# Mutating an antibody against a Lactococcus DUF4649 protein

A glutamate on a loop of the target, a DUF4649 domain-containing protein from Lactococcus, lay at the center of this binding site, surrounded by both chains of an antibody Fv. The structures were computed rather than measured, so every effect on binding is a prediction.

Target sequence: MKITYHNAGNAPETKTFKDVAEFLMLQNREIPAIQDHYEVDALYVGDEQVDFTGTIGDLFDKYNK

Starting antibody: VH: QVQLVQSGAEVKKPGASVKVSCKASGYTFTEAYDHWVRQAPGQGLEWMGYIVPISGTTKYNEKFRGKATMTSDTSASTAYMELSSLRSDDTAVYYCARHLLEDPRVRYWGQGTTVTVSS VL: DIVMTQSPSTLSASVGDRVTITCKASQDIEDALAWYQQKPGKAPKLLISDGDILQSGVPSRFSGSGSGTEFTLTISSLQPDDFATYFCQQRFMLPLTFGQGTKLEIK

The two are predicted to dock like this:
């Protein structure tokens, strides 16, 4: 899983996670891997690009069922 | 030096609400996390949740969802926690604690606010 | 929720004793464990972070060790100021959880 994101006014950054489960786990830490209010610019799950619009917090909610 | 000063002790009747404040003074260089922790008389510590003041993000311990409401005023460096529909088992000391994103090992605690709920 | 279990619940000791307090986690928390000291009527004070990192201003007779599921706090030579209640806290996953506490009393 690969996420490109930005904080308002800053250049995009990219982080890679082993899978969606690792992303969810690391977001549920005291200090999340990516701040919840950052905006998602691009998302890959496996080899597929997934269309998504919203914040990192919205992305967490999408997958945390 | 960061110091956290909480509002004074409160005595409330069942069914009332209370709002506890926690004012931070000193440096804040980056995003911070304002935690709330409770301690009933003679009991251990219980994490209630946190708020991230700059974004307004909150995370609640499910036990306190609907009971506690955390807010903040970043310009005043003050965090708030409101407890609703008070019961006698809400009697406790309520602490705020703060750490910075860049240094989560550094944690500052308020002096505590005693909330007593009695008939 | 990650359950943190401390042992013993109460410990009686004399000045000069070596004291060890154990904290066990219900799952692997890596090194994400903090130790606090609390005296009556006072807020908790952070002693140790990340399992073994001594905080500034904390006497060197305090040390932490362990990782995964089992952690210890050691006081190498107990001083009068050390009689207090000690709590561990896991900081691995929300909700953050504390151990039930260990009351260290004078013998």
């Amino acid at each position: 899983m690969k996420i490109t994101y930005h904080n308002a006014g800053n250049a995009p950054e990219t982080k890679t996670f082993k899978d969606v489960a690792e992303f969810l786990m690391l977001q549920n830490r005291e200090i999340p891997a990516i701040q919840d209010h950052y905006e998602v610019d691009a998302l890959y799950v496996g080899d597929e690009q997934v269309d998504f619009t919203g914040t990192i917090g919205d992305l967490f909610d999408k997958y945390n069922k | 030096q960061v110091q956290l000063v909480q509002s004074g002790a409160e005595v409330k009747k069942p069914g009332a609400s209370v709002k506890v404040s926690c004012k931070a003074s000193g440096y804040t260089f980056t995003e911070a996390y304002d935690h709330w922790v409770r301690q009933a008389p003679g009991q251990g510590l219980e994490w209630m949740g946190y708020i991230v003041p700059i974004s307004g993000t909150t995370k609640y311990n499910e036990k306190f969802r609907g009971k506690a409401t955390m807010t903040s005023d970043t310009s005043a460096s003050t965090a708030y926690m409101e407890l609703s529909s008070l019961r006698s088992d809400d009697t406790a000391v309520y602490y705020c604690a703060r750490h910075l994103l860049e240094d989560p090992r550094v944690r500052y605690w308020g002096q505590g606010t005693t909330v007593t709920v009695s008939s | 929720d990650i359950v943190m279990t401390q042992s013993p619940s109460t410990l009686s000791a004399s000045v000069g004793d070596r004291v060890t307090i154990t904290c066990k986690a219900s799952q692997d928390i890596e090194d994400a464990l903090a130790w606090y000291q609390q005296k009556p009527g006072k807020a908790p004070k952070l002693l140790i972070s990340d399992g073994d990192i001594l905080q500034s201003g904390v006497p060197s007779r305090f040390s932490g060790s362990g990782s995964g599921t089992e952690f210890t706090l050691t006081i190498s030579s107990l001083q009068p100021d050390d009689f207090a209640t000690y709590f561990c806290q896991q900081r691995f996953m929300l909700p953050l959880t504390f151990g039930q506490g260990t009351k260290l009393e004078i013998k």

Numbering runs sequentially along each chain, without an antibody scheme. The glutamate, target E30, initially touched heavy-chain H35, Y50, H99 and R107 and light-chain R91 and L96. The light chain also reached target N28 and R29, and the heavy chain met target I31, Q35, D36 and H37. Each design was compared with the reference, the best sequence up to that point.

## Design 1: heavy-chain R107H / light-chain L94N

Heavy-chain R107 formed a salt bridge with target E30, while light-chain L94 rested against target N28 and hydrogen-bonded to it through its backbone. Once R107H/L94N was in the sequence, predicted affinity was about unchanged, and the reference stayed.

The salt bridge vanished, but N94 kept the backbone bonds and added hydrogen bonds to the backbone of target N28 and R29. Gain and loss may have cancelled.

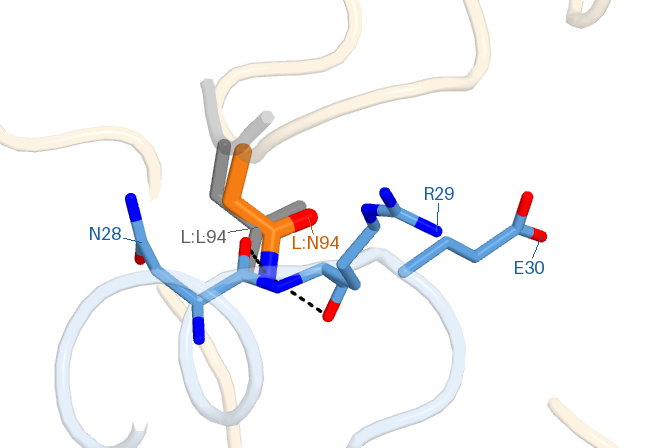
Light-chain L94N near target N28, R29 and E30, with the old side chain gray, the new one orange and target residues blue. The close-ups each come from a single predicted structure, whose polar contacts are dashed; the text counts only contacts that most of the models share.

## Design 2: heavy-chain Y33F / light-chain R91E

Heavy-chain Y33 touched target I31 and hydrogen-bonded to Q35; light-chain R91 paired with the charge of target E30. The predicted consequence of Y33F/R91E was greatly weakened binding.

No reliable binding arrangement emerged. Repulsion between the new glutamate and target E30 was a plausible cause, though the mutations were not separated.

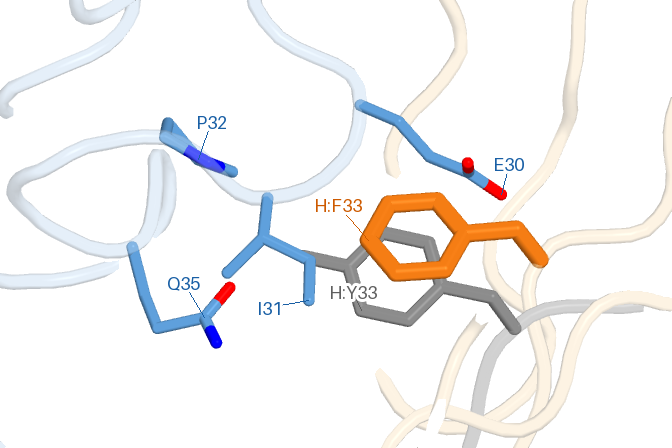
Heavy-chain Y33F with target E30, I31, P32 and Q35.

## Design 3: heavy-chain E31N/Y33S

Heavy-chain E31 only grazed target Q35 and H37, while Y33 engaged target I31 and Q35. Modeled binding after E31N/Y33S was about the same, and neither mutation was kept.

Neither new residue made steady contact, and heavy-chain H99 lost its packing against the target. The tyrosine's interactions thus appeared dispensable: a visible contact need not contribute much.

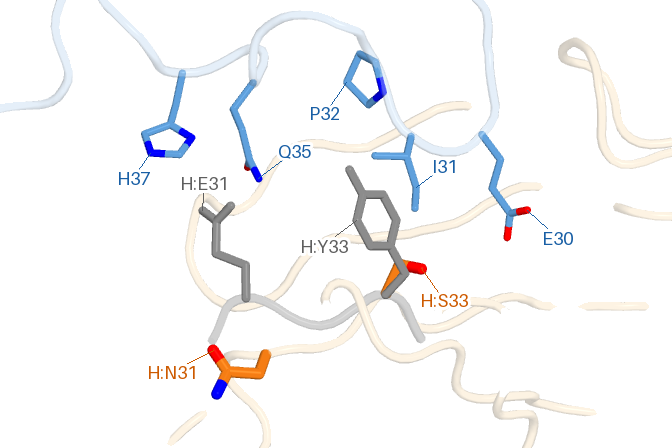
Heavy-chain E31N/Y33S with target I31, Q35 and H37.

## Design 4: heavy-chain P53A

Heavy-chain P53, in the binding loop CDR-H2, had no lasting contact with the target. The P53A variant was predicted to bind far more tightly than the reference, and replaced it.

A53 made no steady contact either, but nearby heavy-chain Y50 now packed against target E30. Proline restricts the backbone, so removing it may have let the loop settle better. The contacts alone hardly explained so large a gain.

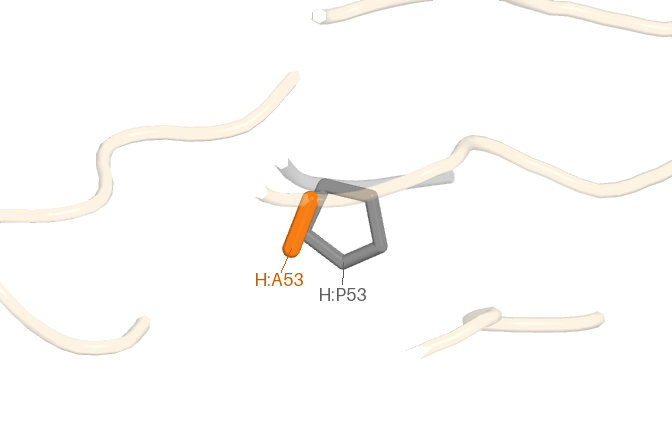
Heavy-chain P53A, with no target residue near enough to draw.

## Design 5: heavy-chain Y33F/T57V

In the new reference, heavy-chain Y33 hydrogen-bonded to target Q35, and T57 lay against target D36. The Y33F/T57V variant was expected to bind more tightly, and became the reference, with P53A retained.

Each mutation removed a hydroxyl. F33 only brushed the target, V57 stayed against D36, and heavy-chain H35 and H99 lost hydrogen bonds to target E30. Light-chain L94 gained contact with target R29. These shifts offered no clear explanation, though less polar side chains may have been easier to pull out of water.

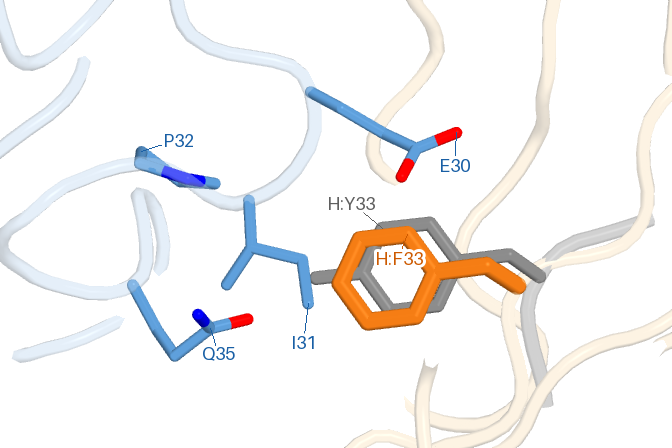
Heavy-chain Y33F beside target E30, I31, P32 and Q35.

## Design 6: light-chain G51A/R91H/M93D

Light-chain G51 made no steady contact, R91 now only skimmed target E30, and M93 leaned on target N28. G51A/R91H/M93D was predicted to be highly detrimental to binding.

The complex could not be modeled with confidence. Removing a positive charge and adding a negative one near target E30 may have hurt, as might restricting a flexible glycine.

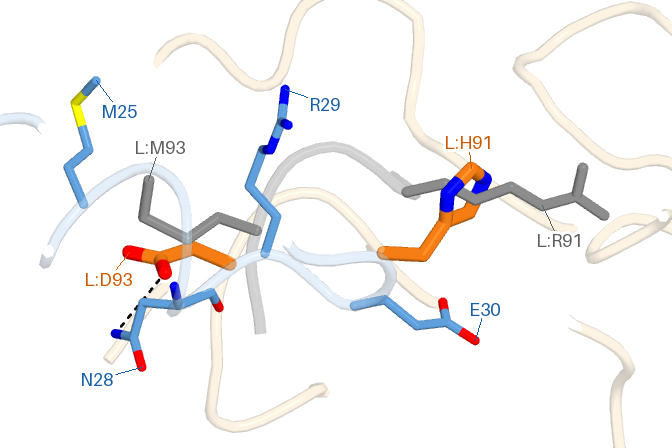
Light-chain R91H/M93D with target M25, N28, R29 and E30.

## Design 7: heavy-chain K59H

Heavy-chain K59, in CDR-H2, formed a salt bridge with target D36. With K59H in the sequence, computed affinity was much lower.

H59 managed a hydrogen bond to D36, while light-chain L94 lost part of its hold on target N28 and its contact with R29. Histidine is shorter than lysine and mostly uncharged, so this single mutation suggested that D36 needed a charged partner with reach.

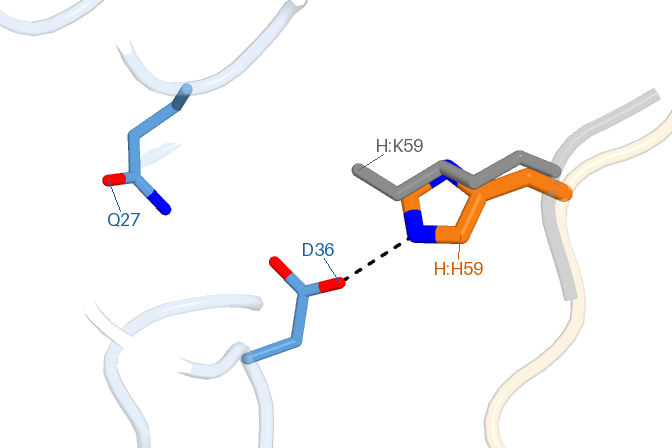
Heavy-chain K59H with target Q27 and D36.

## Design 8: light-chain R91H/M93D

Light-chain R91, marginally touching target E30, and M93, against target N28, were mutated with G51 left intact. The modeled consequence was sharply weakened binding.

H91 remained at the edge of E30, D93 hydrogen-bonded to N28, and heavy-chain L101 lost its packing with target I31. The pair was damaging even without G51A. Arginine may have mattered despite its slight contact, because charges attract at a distance.

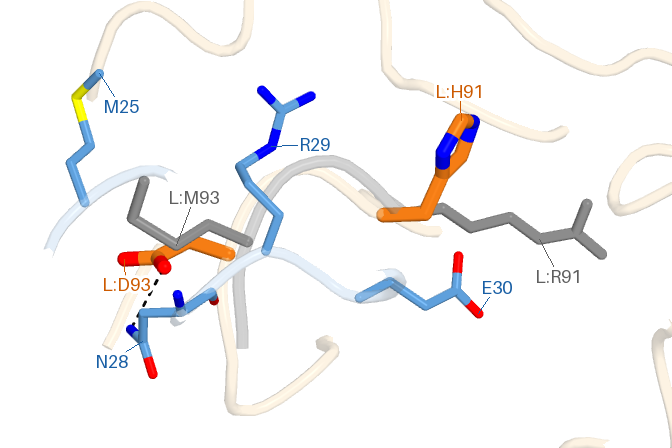
Light-chain R91H/M93D beside target M25, N28, R29 and E30.

## Design 9: heavy-chain K59R / light-chain R91L/L94E

Heavy-chain K59 paired with target D36, light-chain R91 bordered target E30, and light-chain L94 lay across target N28, R29 and E30. Predicted binding after K59R/R91L/L94E was far weaker.

There was no dependable structure to inspect. The surroundings of E30 had again become more negative, a likely liability, and K59R could not be judged separately.

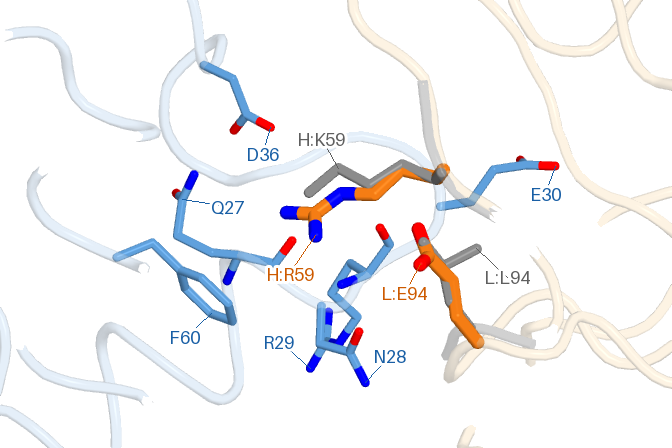
Light-chain L94E and heavy-chain K59R, overlaid on the reference pose, with target N28, R29, E30 and D36.

## Design 10: heavy-chain H35F/L101N / light-chain L94H

Heavy-chain H35 touched target E30, heavy-chain L101 covered target I31 and Q35, and light-chain L94 spanned target N28 to E30. The H35F/L101N/L94H variant was computed to bind much less tightly than the reference.

Its placement was uncertain. Crowding around E30 or the loss of a nonpolar partner for I31 could each have contributed.

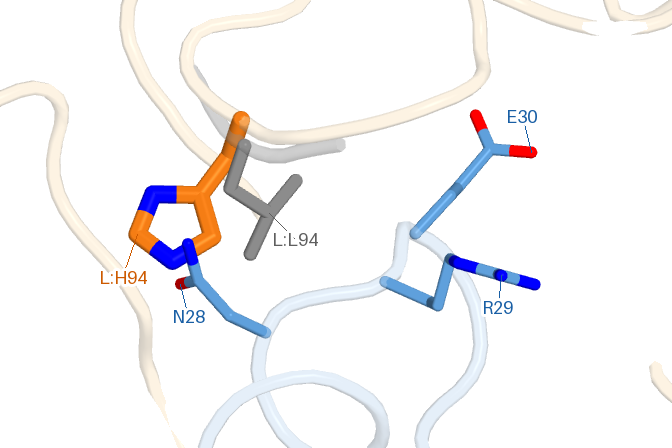
Light-chain L94H, overlaid on the reference pose, with target N28, R29 and E30.

## Design 11: heavy-chain R107K / light-chain L96R

Both original residues met target E30, heavy-chain R107 through a salt bridge and light-chain L96 through packing. The R107K/L96R variant was expected to bind far more weakly.

No trustworthy complex resulted. Extra positive charge beside a glutamate looks attractive, but arginine may not have fitted the leucine's space, and lysine may have bridged less well.

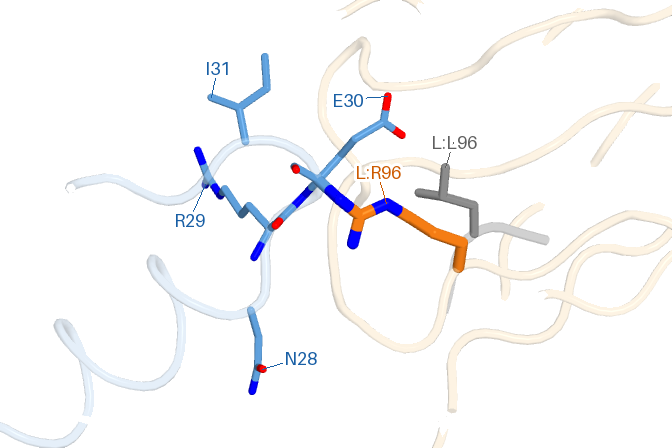
Light-chain L96R with target N28, R29, E30 and I31.

## Design 12: light-chain L96E

Light-chain L96, in CDR-L3, offered target E30 a nonpolar surface. L96E was predicted to be strongly detrimental to binding.

The new contacts could not be established. The likely problem was an acid placed beside another acid, with little water to screen them.

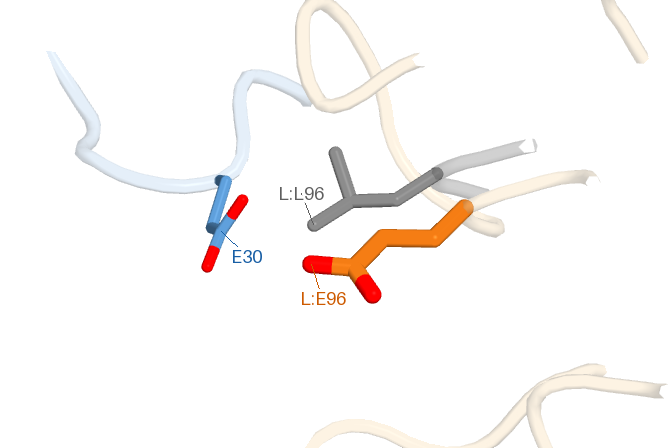
Light-chain L96E with target E30.

## Design 13: light-chain L96R

The same leucine against target E30 became arginine, this time with heavy-chain R107 unchanged. Once L96R was in place, predicted affinity was much lower.

Again no convincing arrangement was found. Since both charges fared badly, leucine's size and nonpolar character probably mattered more here than charge pairing. L96R alone could also have accounted for design 11.

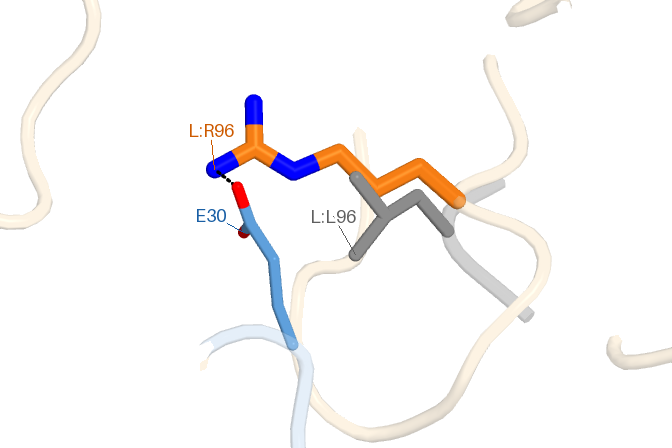
Light-chain L96R with target E30.

## Design 14: light-chain F92D/L96D

Light-chain F92 rested on target R29, and L96 on target E30. The computed consequence of F92D/L96D was weakened binding, so design 5 remained the reference.

D92 made a backbone-to-backbone hydrogen bond with E30, while D96 pressed a like charge against that glutamate. Light-chain L94 also loosened from target N28. Repulsion probably contributed; aspartate's shorter reach or the new bond may explain why the loss was milder than with L96E.

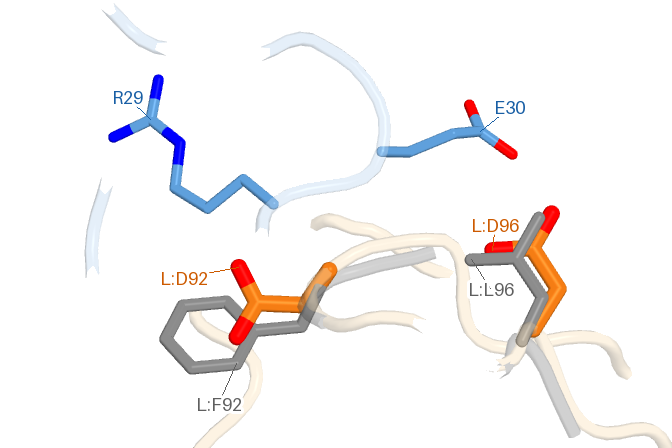
Light-chain F92D/L96D with target R29 and E30.

## Design 15: heavy-chain I54D/H99F / light-chain M93D

Heavy-chain I54 had no stable contact, heavy-chain H99 touched target E30, and light-chain M93 touched target N28. Predicted binding after I54D/H99F/M93D was stronger, and this design became the reference.

F99 packed against both target E30 and I31, D93 formed a salt bridge with target R29, and D54 remained unengaged. Broader packing and the new charge pair may both have helped, though no mutation was isolated. The presence of M93D here pointed to R91H as the likelier liability in designs 6 and 8.

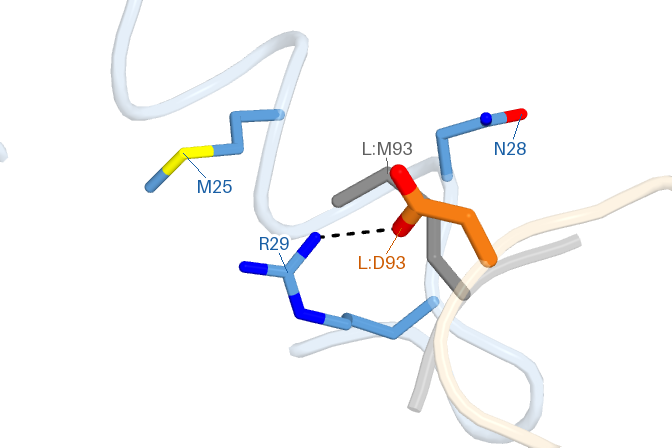
Light-chain M93D with target M25, N28 and R29.

## Design 16: heavy-chain L101F

Heavy-chain L101, in CDR-H3, sat against target I31. The L101F variant was predicted to bind far less tightly than the reference.

F101 reached target I31 and Q35, but heavy-chain Y50 lost its hold on target E30, and light-chain D93 traded its salt bridge for a hydrogen bond to target N28. The larger ring may have nudged the target loop away from partners elsewhere.

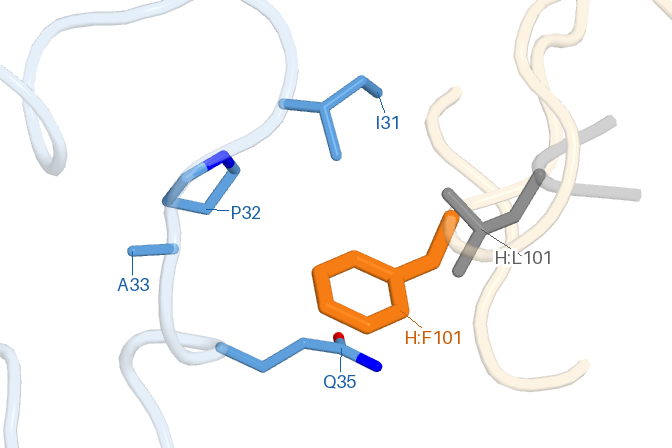
Heavy-chain L101F with target I31, P32, A33 and Q35.

## The final antibody

Design 15 was the best overall, with predicted binding far stronger than at the start. It carried heavy-chain Y33F/P53A/I54D/T57V/H99F and light-chain M93D.

Final sequence: VH: QVQLVQSGAEVKKPGASVKVSCKASGYTFTEAFDHWVRQAPGQGLEWMGYIVADSGVTKYNEKFRGKATMTSDTSASTAYMELSSLRSDDTAVYYCARFLLEDPRVRYWGQGTTVTVSS VL: DIVMTQSPSTLSASVGDRVTITCKASQDIEDALAWYQQKPGKAPKLLISDGDILQSGVPSRFSGSGSGTEFTLTISSLQPDDFATYFCQQRFDLPLTFGQGTKLEIK

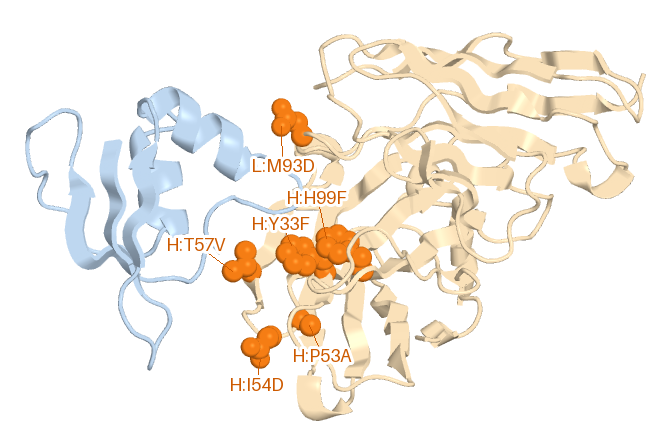
The final complex, with the target pale blue, the antibody pale orange and side chains that differ from the start as orange spheres.

## What this target wanted from a binder

The predictions favored enclosing target E30 with heavy-chain H35, Y50 and F99 and a nonpolar leucine at light-chain 96, with positive charge nearby. Heavy-chain R107 supplied the salt bridge, although its loss was tolerated alongside light-chain L94N. Every design that replaced light-chain R91 fared much worse, always in combination with other mutations.

On the flanks, they favored lysine at heavy-chain 59 for target D36, the backbone of light-chain 94 for target N28, and apparently an acid at light-chain 93 for target R29. Target I31 suited the nonpolar heavy-chain F99, L101 and P104. Away from direct contact, alanine at heavy-chain 53 gave the clearest gain.

The changes to avoid were either charge at light-chain 96, histidine at heavy-chain 59, a bulky ring at heavy-chain 101, and acidic side chains pressed against target E30.